The target is a beta-1,6-N-acetylglucosaminyltransferase from Enterobacterales, possibly a single domain of it: MKTAVMIQAHKNSKYICLLAKKNPDVNFYIHVDKKSQPTFDEISIQNISNITLLKERVNVYWGGYSQVIASLKLLSSALKNPNNQYFHLISGECFPIKSFNEIEQEWNASPESNYIESYFNKKN

The starting design is a minibinder of 78 residues: MPPRSIARIRPPPRRRSGGPRGLSRRVLRRGRRAVLEDPDLRLSARAARAFLRALSSAFAAASDDDAWELSLRLPPAD

The predicted pose of the binder on its target:
Amino acid sequence: MKTAVMIQAHKNSKYICLLAKKNPDVNFYIHVDKKSQPTFDEISIQNISNITLLKERVNVYWGGYSQVIASLKLLSSALKNPNNQYFHLISGECFPIKSFNEIEQEWNASPESNYIESYFNKKN
Amino acid sequence: MPPRSIARIRPPPRRRSGGPRGLSRRVLRRGRRAVLEDPDLRLSARAARAFLRALSSAFAAASDDDAWELSLRLPPAD
């Protein structure tokens, strides 16, 4: 049973590290915008075992192909671990309102469906 | 019976008038090609289209300072 959380980030290194430490059985994959080297360095120095920090990074511009590239790099990295079956792509400002265990239980209750959903969360 | 790799996409709620658009048709076309040509992604053409459409919808509803998310369930790897 494995959940992958993929994060497109440009700041919030402390929050990202806290989220990973609070969820040690979740595999985290982080793409830090190439323009945000301090955020990359701040995560890298923590050496958190369930974070995979992508070293191949792009400059991310909203609405452009760079967002697709960053998302595909994250997904490709996460799929290399064959135990990952549930994937969440989130921004660095996203806060889960349910535990990943609860989300996984809901998905397991619907075994015949495979789906991609998008959720719209404004800043709370 | 082997599981089928089909991603289901639920479109987001209809946007308010004047909201930002998602990814352009050109960007989506390039993205679909990149997904299908990447052997590590293991997505069918239907799943690739569904993934990129969902990504476009998430970005259309948000700005760069908004929280956004997209969730994907895939069958286990063969």

The site centers on a target strand running from Tyr86 to Ser91. Binder residues Trp68 to Leu74 pair with this stretch through backbone hydrogen bonds and also meet the target segment from Tyr115 to Tyr119. Two binder helices and their adjoining loops cover a largely hydrophobic surface that includes target Trp62, Tyr65, Val68, Leu72 and Leu75. All structures and binding effects described here are computed, and none is measured. Each design is made from, and compared with, the best one so far, called the reference; replacements are always in the binder.

## Design 1: Ile6Val

Ile6Val shortens a loop side chain that only grazes target Tyr115. Predicted affinity is essentially unchanged, and the starting design remains the reference. Val6 has no persistent partner, the binder shifts, and its Glu69 loses a backbone hydrogen bond to target Tyr119. The original contact probably contributes little.

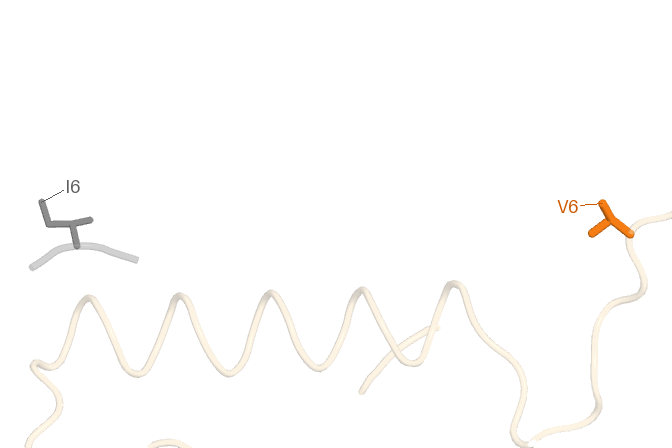
Ile6Val, with the old binder overlaid on the new pose, the old side chain gray and the new one orange; target residues, blue in close-ups, are too distant to be drawn. Throughout, dashed lines are the polar contacts of just the one model drawn; the text goes by what most predictions agree on, which may be fewer bonds.

## Design 2: Val35Leu/Arg42Val/Leu72Ile

Binder Val35, in the first helix, rests on target Leu72, and loop residue Arg42 brushes target Leu79. The binder's own Leu72, in the pairing strand, shares a backbone hydrogen bond with target Phe87 and contacts both that residue and target Ile116. The replacements are predicted to impair binding and are dropped. No reliable binding mode emerges. Reshaping either hydrophobic side chain may spoil its fit, but the effects cannot be separated.

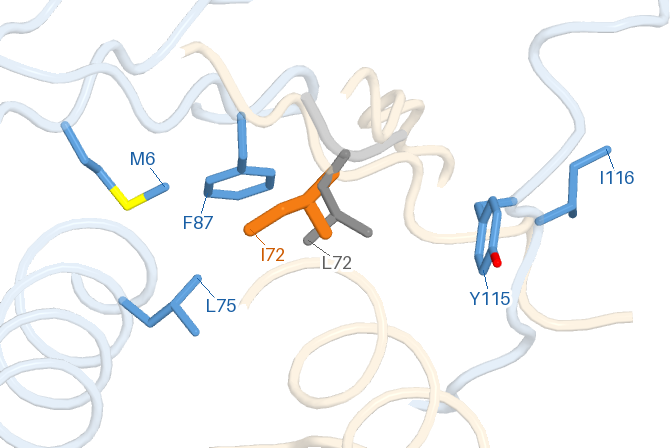
Leu72Ile with target Met6, Leu75, Phe87, Tyr115 and Ile116.

## Design 3: Asp66Leu

Asp66Leu removes a charge from the loop before the pairing strand, where the aspartate makes a backbone hydrogen bond to target Ser91. The change is computed to be neutral and is not kept. In a shifted pose, Leu66 only skims target Ser91 and Glu93, and backbone bonds to target Tyr119 and Asn121 disappear. The carboxylate appears dispensable.

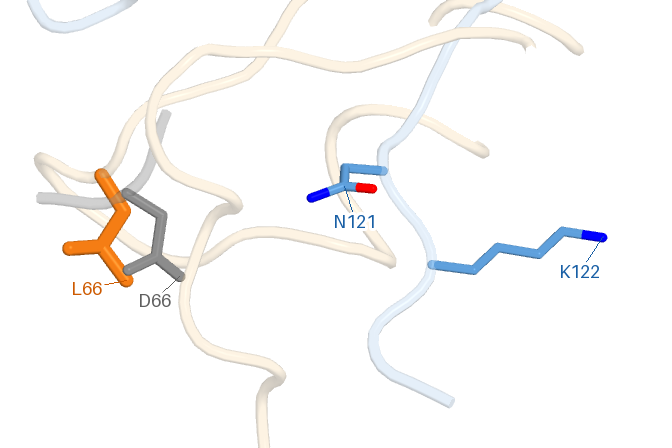
Asp66Leu with target Asn121 and Lys122.

## Design 4: Leu52Asn/Asp66Gln/Leu74Met

Leu52, in the binder's second helix, lightly touches target Val68, and Asp66 bonds to target Ser91. Leu74, just past the pairing strand, makes a backbone bond with target Gln85 and lies against target Phe87. Predicted affinity falls with these replacements, so the reference stands. The new contacts cannot be assigned with confidence. Because position 66 tolerates leucine, suspicion falls more on the other two changes, particularly the polar asparagine, which suits helices poorly.

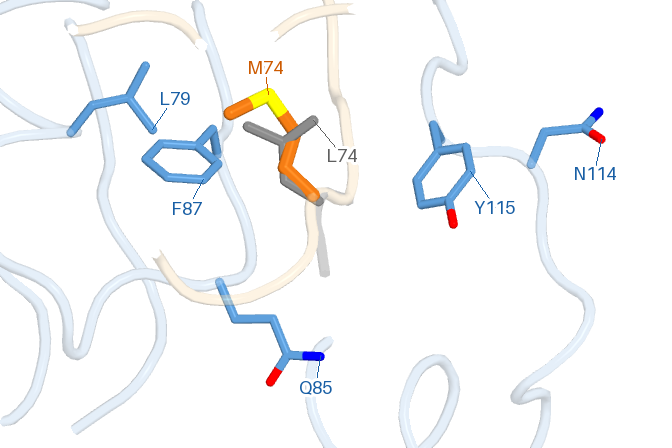
Leu74Met with target Leu79, Gln85, Phe87, Asn114 and Tyr115.

## Design 5: Glu69Gln/Arg73Pro

Both replacements lie in the pairing strand. Glu69 contacts target Ile90, Cys94 and Tyr119, while Arg73 lies against target Tyr86, Trp107 and Pro111 and hydrogen-bonds to the nearby target backbone. The pair is expected to leave affinity about the same and is not carried forward. Gln69 retains only target Ile90, and Pro73 meets target Tyr115. The binder moves and its Asp40 gains a hydrogen bond to target Ser76, which may partly offset the lost arginine contacts.

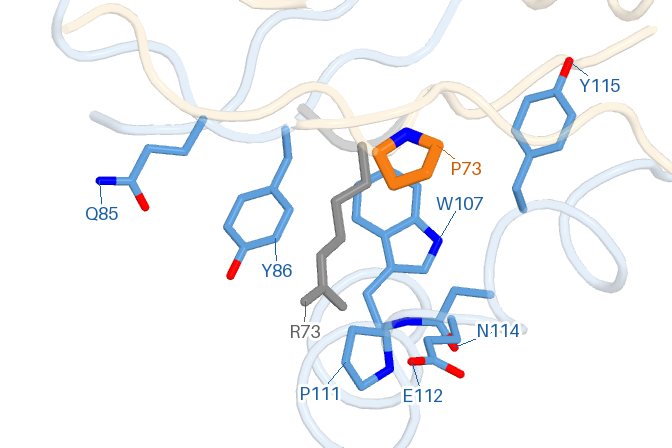
Arg73Pro with target residues including Gln85, Tyr86, Trp107, Pro111 and Tyr115.

## Design 6: Pro13Gly

Pro13Gly puts a flexible residue in place of a loop proline that rests on target Phe120. No appreciable change in binding is predicted, and the reference stays. Gly13 makes no lasting contact, and backbone bonds to target Tyr119 and Asn121 are lost. Binder Asp65 gains a hydrogen bond to target His10 but approaches the like charge of target Glu93. The proline contact seems unnecessary.

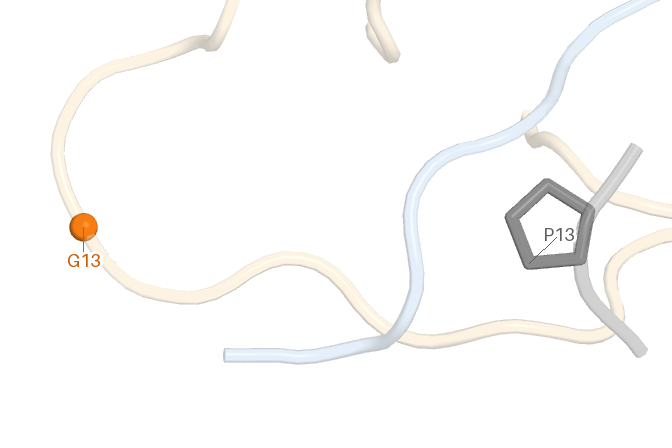
Pro13Gly, with the old binder overlaid on the new pose and no target residue near enough to draw.

## Design 7: Asp38Ser/Phe51Leu/Leu70Glu

Binder loop residue Asp38 grazes target Ser76, and Phe51, in the second helix, contacts target Leu75. Leu70, midway along the strand, pairs with target Leu89 and packs against it and target Ile116. The combination is predicted to destabilize the complex severely and is discarded. No dependable pose results. Burying a carboxylate among hydrophobic side chains at position 70 is a likely cost, although losing the aromatic ring at 51 may add to it.

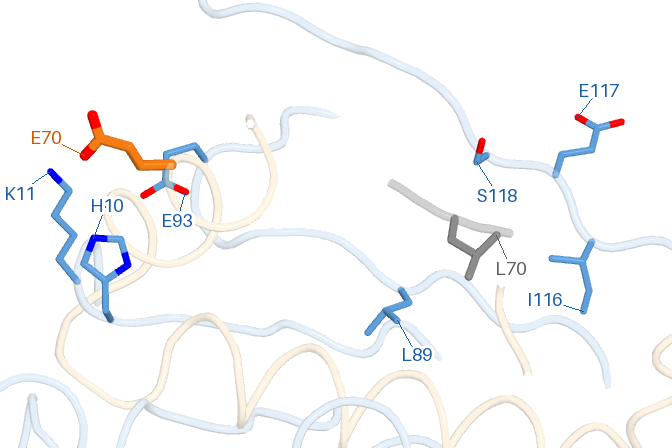
Leu70Glu, overlaid on the earlier pose, with target residues including Leu89, Ile116, Glu117 and Ser118.

## Design 8: Arg4Thr

Arg4Thr alters a residue near the binder's N terminus that has no consistent target partner. Predicted affinity holds level, and the replacement is not adopted. Thr4 is equally unengaged. Backbone bonds to target Tyr115, Glu117 and Asn121 vanish, suggesting that pairing on this side of the binder strand matters little.

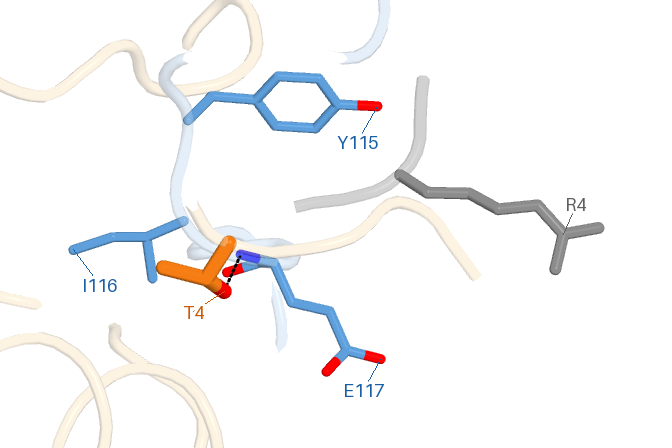
Arg4Thr, with the old binder overlaid on the new pose, beside target Tyr115, Ile116 and Glu117.

## Design 9: Arg30Met/Phe51Val/Leu72Val

Arg30, in the binder's first helix, lies against target Tyr65; Phe51 covers target Leu75; and binder Leu72 contacts target Phe87 and Ile116. The set is computed to be unfavorable and is rejected. Its placement on the target is uncertain. The smaller valines may leave hydrophobic space unfilled, which would agree with designs 2 and 7, though none of these isolates a position.

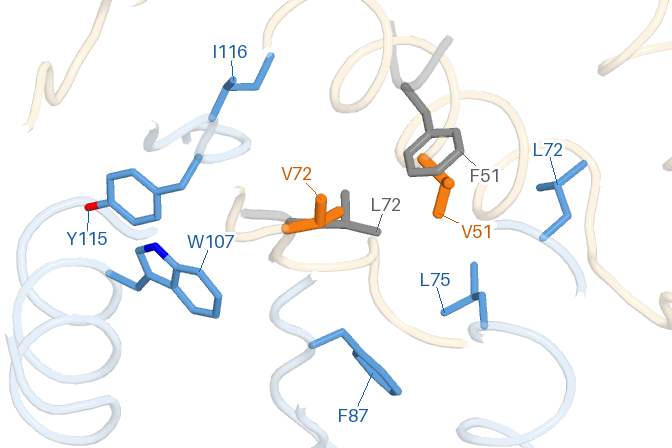
Phe51Val/Leu72Val with target Leu72, Leu75, Phe87, Trp107, Tyr115 and Ile116.

## Design 10: Ile9Val/Pro13Val

Ile9, in the binder's first strand, has no stable contact, and Pro13 rests on target Phe120. The two replacements are predicted to improve binding, and this design becomes the reference. Val9 now packs against target Ile116, Val13 just reaches target Ile97, and binder Ser71 adds packing on target His88, while backbone bonds to target Tyr115 and Asn121 are lost. Valine favors extended backbone, so the N-terminal segment may settle more readily on the target, but neither replacement can be credited alone.

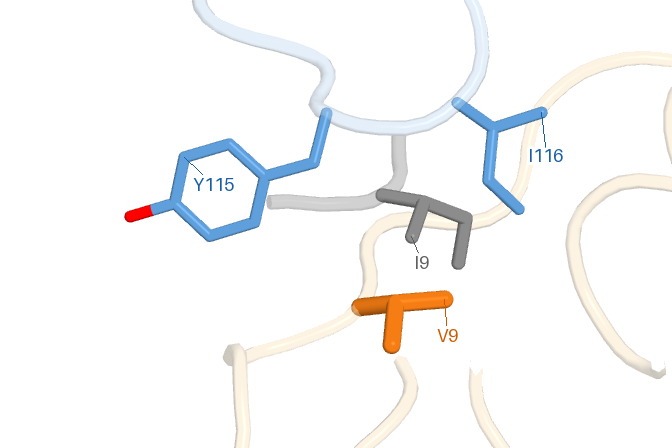
Ile9Val, with the old binder overlaid on the new pose, beside target Tyr115 and Ile116.

## Design 11: Asp64Phe

Asp64Phe introduces an aromatic ring in the loop between the second helix and the pairing strand, where the aspartate touches target Trp62. Predicted affinity falls sharply, and design 10 remains the reference. No trustworthy complex is obtained, so contacts cannot explain the result. The ring may be too bulky here, or the loop may need a residue better suited to turns.

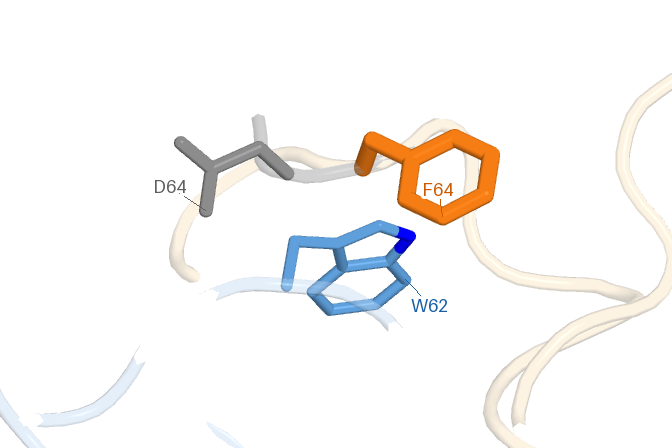
Asp64Phe, overlaid on the earlier pose, with target Trp62.

## Design 12: Arg8Glu

Arg8Glu reverses the charge of a first-strand residue that lies against target Trp107. It is expected to enhance affinity and is carried into a new reference. Glu8 itself only brushes target Pro111 and Ser113, but binder Arg10 takes over the packing on target Trp107. Binder Glu69 gains a hydrogen bond to target Ser118, and Val9 leaves target Ile116. The benefit may be indirect, with an acidic residue easing repulsion in this arginine-rich segment and letting it rearrange.

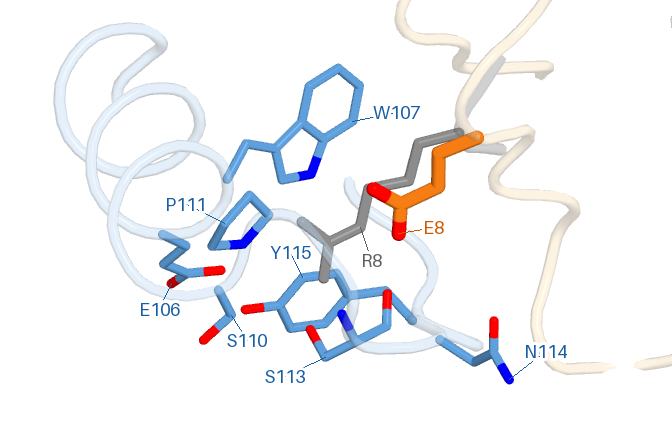
Arg8Glu with target residues including Glu106, Trp107, Pro111 and Ser113.

## Design 13: Arg10Gln/Ala62Leu

In the reference, Arg10 of the first strand contacts target Trp107 and Tyr115 and hydrogen-bonds to target Tyr119, while loop residue Ala62 touches target Trp62. The pair is expected to reduce affinity and is not retained. The binder shifts, and Gln10 holds no regular contact, although Leu62 reaches both target Trp62 and Phe120. Arginine's flat, charged end suits aromatic neighbors, and its loss plausibly outweighs the added packing.

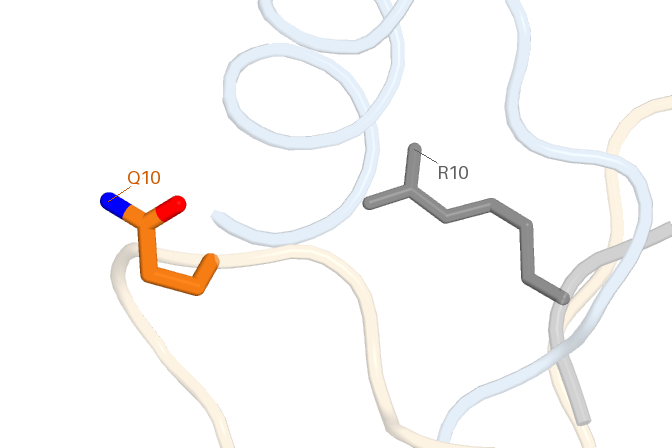
Arg10Gln, with the old binder overlaid on the new pose and no target residue within drawing range.

## Design 14: Pro11Val/Ser57Thr/Glu69Met

Binder Pro11, in a loop, and Ser57, in the second helix, have no settled partners. Glu69 hydrogen-bonds to target Ser118 and the backbone of target Tyr119, and touches target Phe120. The replacements are predicted to stabilize the complex, and all three enter the reference. Met69 lies on target Ile90 and binder Phe51 gains target Leu89, whereas Val11 and Thr57 remain unengaged. Hydrophobic packing may serve position 69 better than polar bonds, though the other replacements could act through binder conformation.

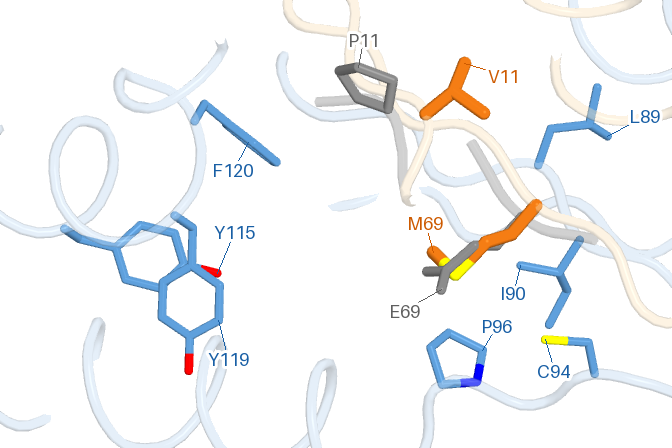
Pro11Val/Glu69Met with target residues including Ile90, Cys94, Tyr115, Tyr119 and Phe120.

## Design 15: Arg73Leu

Arg73Leu removes the charge at the end of the pairing strand, where the arginine now contacts only target Tyr86. The change is computed to be strongly unfavorable, and arginine is kept. The variant has no well-defined pose, and that one contact hardly accounts for so large an effect. Since proline is tolerated here in design 5, the cost may be specific to leucine or depend on the replacements adopted since.

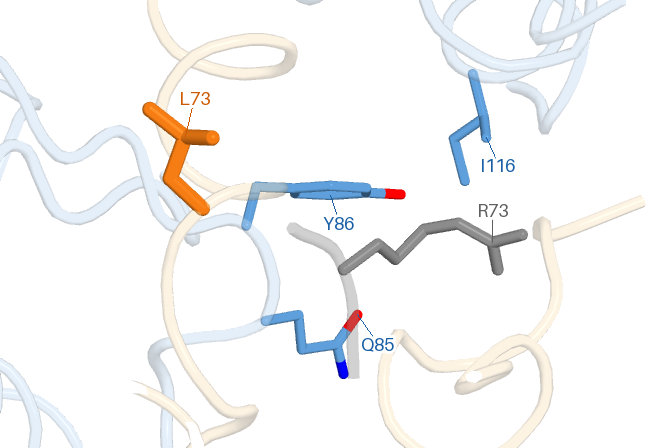
Arg73Leu, overlaid on the earlier pose, with target Gln85, Tyr86 and Ile116.

## Design 16: Leu23Phe/Leu55Val/Asp64Pro/Ala67Pro

Binder loop residue Leu23 contacts target Gly63 and Val68, and Leu55, in the second helix, meets target Ser71. In the loop before the pairing strand, Asp64 now lacks a steady partner, and Ala67 touches target Glu93 and Cys94. Predicted affinity rises, making this design the reference.

Phe23 adds target Gln67, Val55 keeps target Ser71, Pro64 rests on target Trp62, and Pro67 retains target Cys94. Elsewhere, binder Pro12 and Val13 gain contacts with target Asn114, Tyr115 and Tyr119. The larger ring may cover more surface while the prolines stiffen the loop, but their shares are unknown.

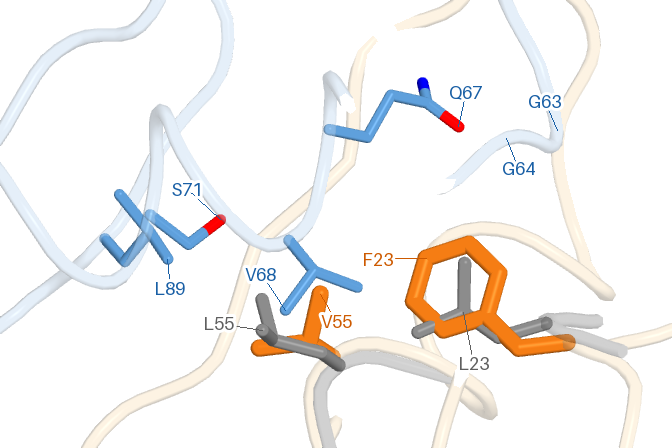
Leu23Phe/Leu55Val, with the old binder overlaid on the new pose, among target residues including Gly63, Gln67, Val68 and Ser71.

## Design 17: Leu52Ile/Phe59Leu

Both replacements are in the second helix, where Leu52 skims target Val68 and Leu72, and Phe59 lies against target Trp62 and Gln67. They are predicted to impair binding greatly and are dropped. Ile52 packs against target Val68, but Leu59 no longer reaches target Trp62, and binder Glu8 and Arg10 lose their hydrogen bonds to target Trp107. Loss of the aromatic contact is a likely cause, although a beta-branched isoleucine may also disturb the helix.

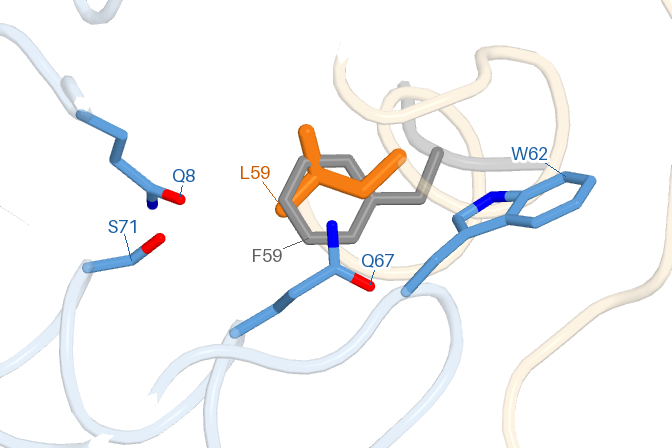
Phe59Leu with target Gln8, Trp62, Gln67 and Ser71.

## The final design and what the target favors

Design 16 is the best overall, with predicted binding far better than that of the start. It carries Arg8Glu/Ile9Val/Pro11Val/Pro13Val/Leu23Phe/Leu55Val/Ser57Thr/Asp64Pro/Ala67Pro/Glu69Met.

Its sequence is: MPPRSIAEVRVPVRRRSGGPRGFSRRVLRRGRRAVLEDPDLRLSARAARAFLRAVSTAFAAASPDDPWMLSLRLPPAD

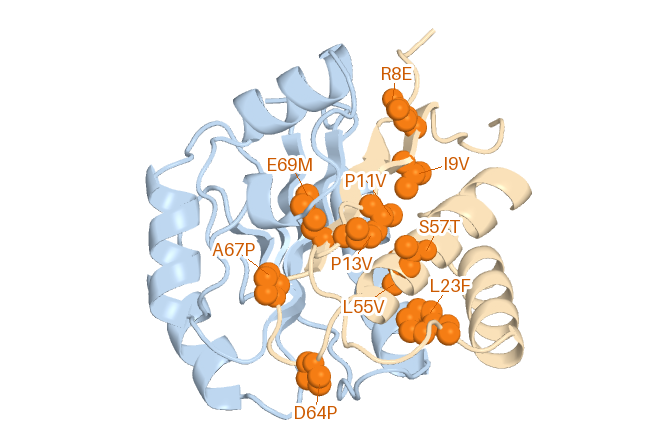
The whole final complex, with the target pale blue, the binder pale orange and the side chains that differ from the start as orange spheres.

The predictions favor a binder strand paired with target Gln85 to Ser91 and bearing hydrophobic side chains: Trp68, Met69, Leu70, Leu72 and Leu74. Beside it, they favor aromatic binder residues, with Phe51 over target Leu75 and Leu89, Phe59 against target Trp62, and Phe23 on target Gln67 and Val68. Prolines at binder positions 64 and 67 appear to suit the connecting loop. Near the N terminus, the preferred arrangement has Glu8 and Arg10 engaging target Trp107, and Val13 pairing with the backbone of target Asn114 and Ile116.

The clearest changes to avoid, each predicted to be very costly alone, are phenylalanine at binder position 64 and leucine at 73. With less certainty, because they occur only in combination, the predictions also disfavor a charge at 70, smaller aliphatic residues at 51 or 59, beta-branched residues at 72, and replacement of Arg10 or Leu52.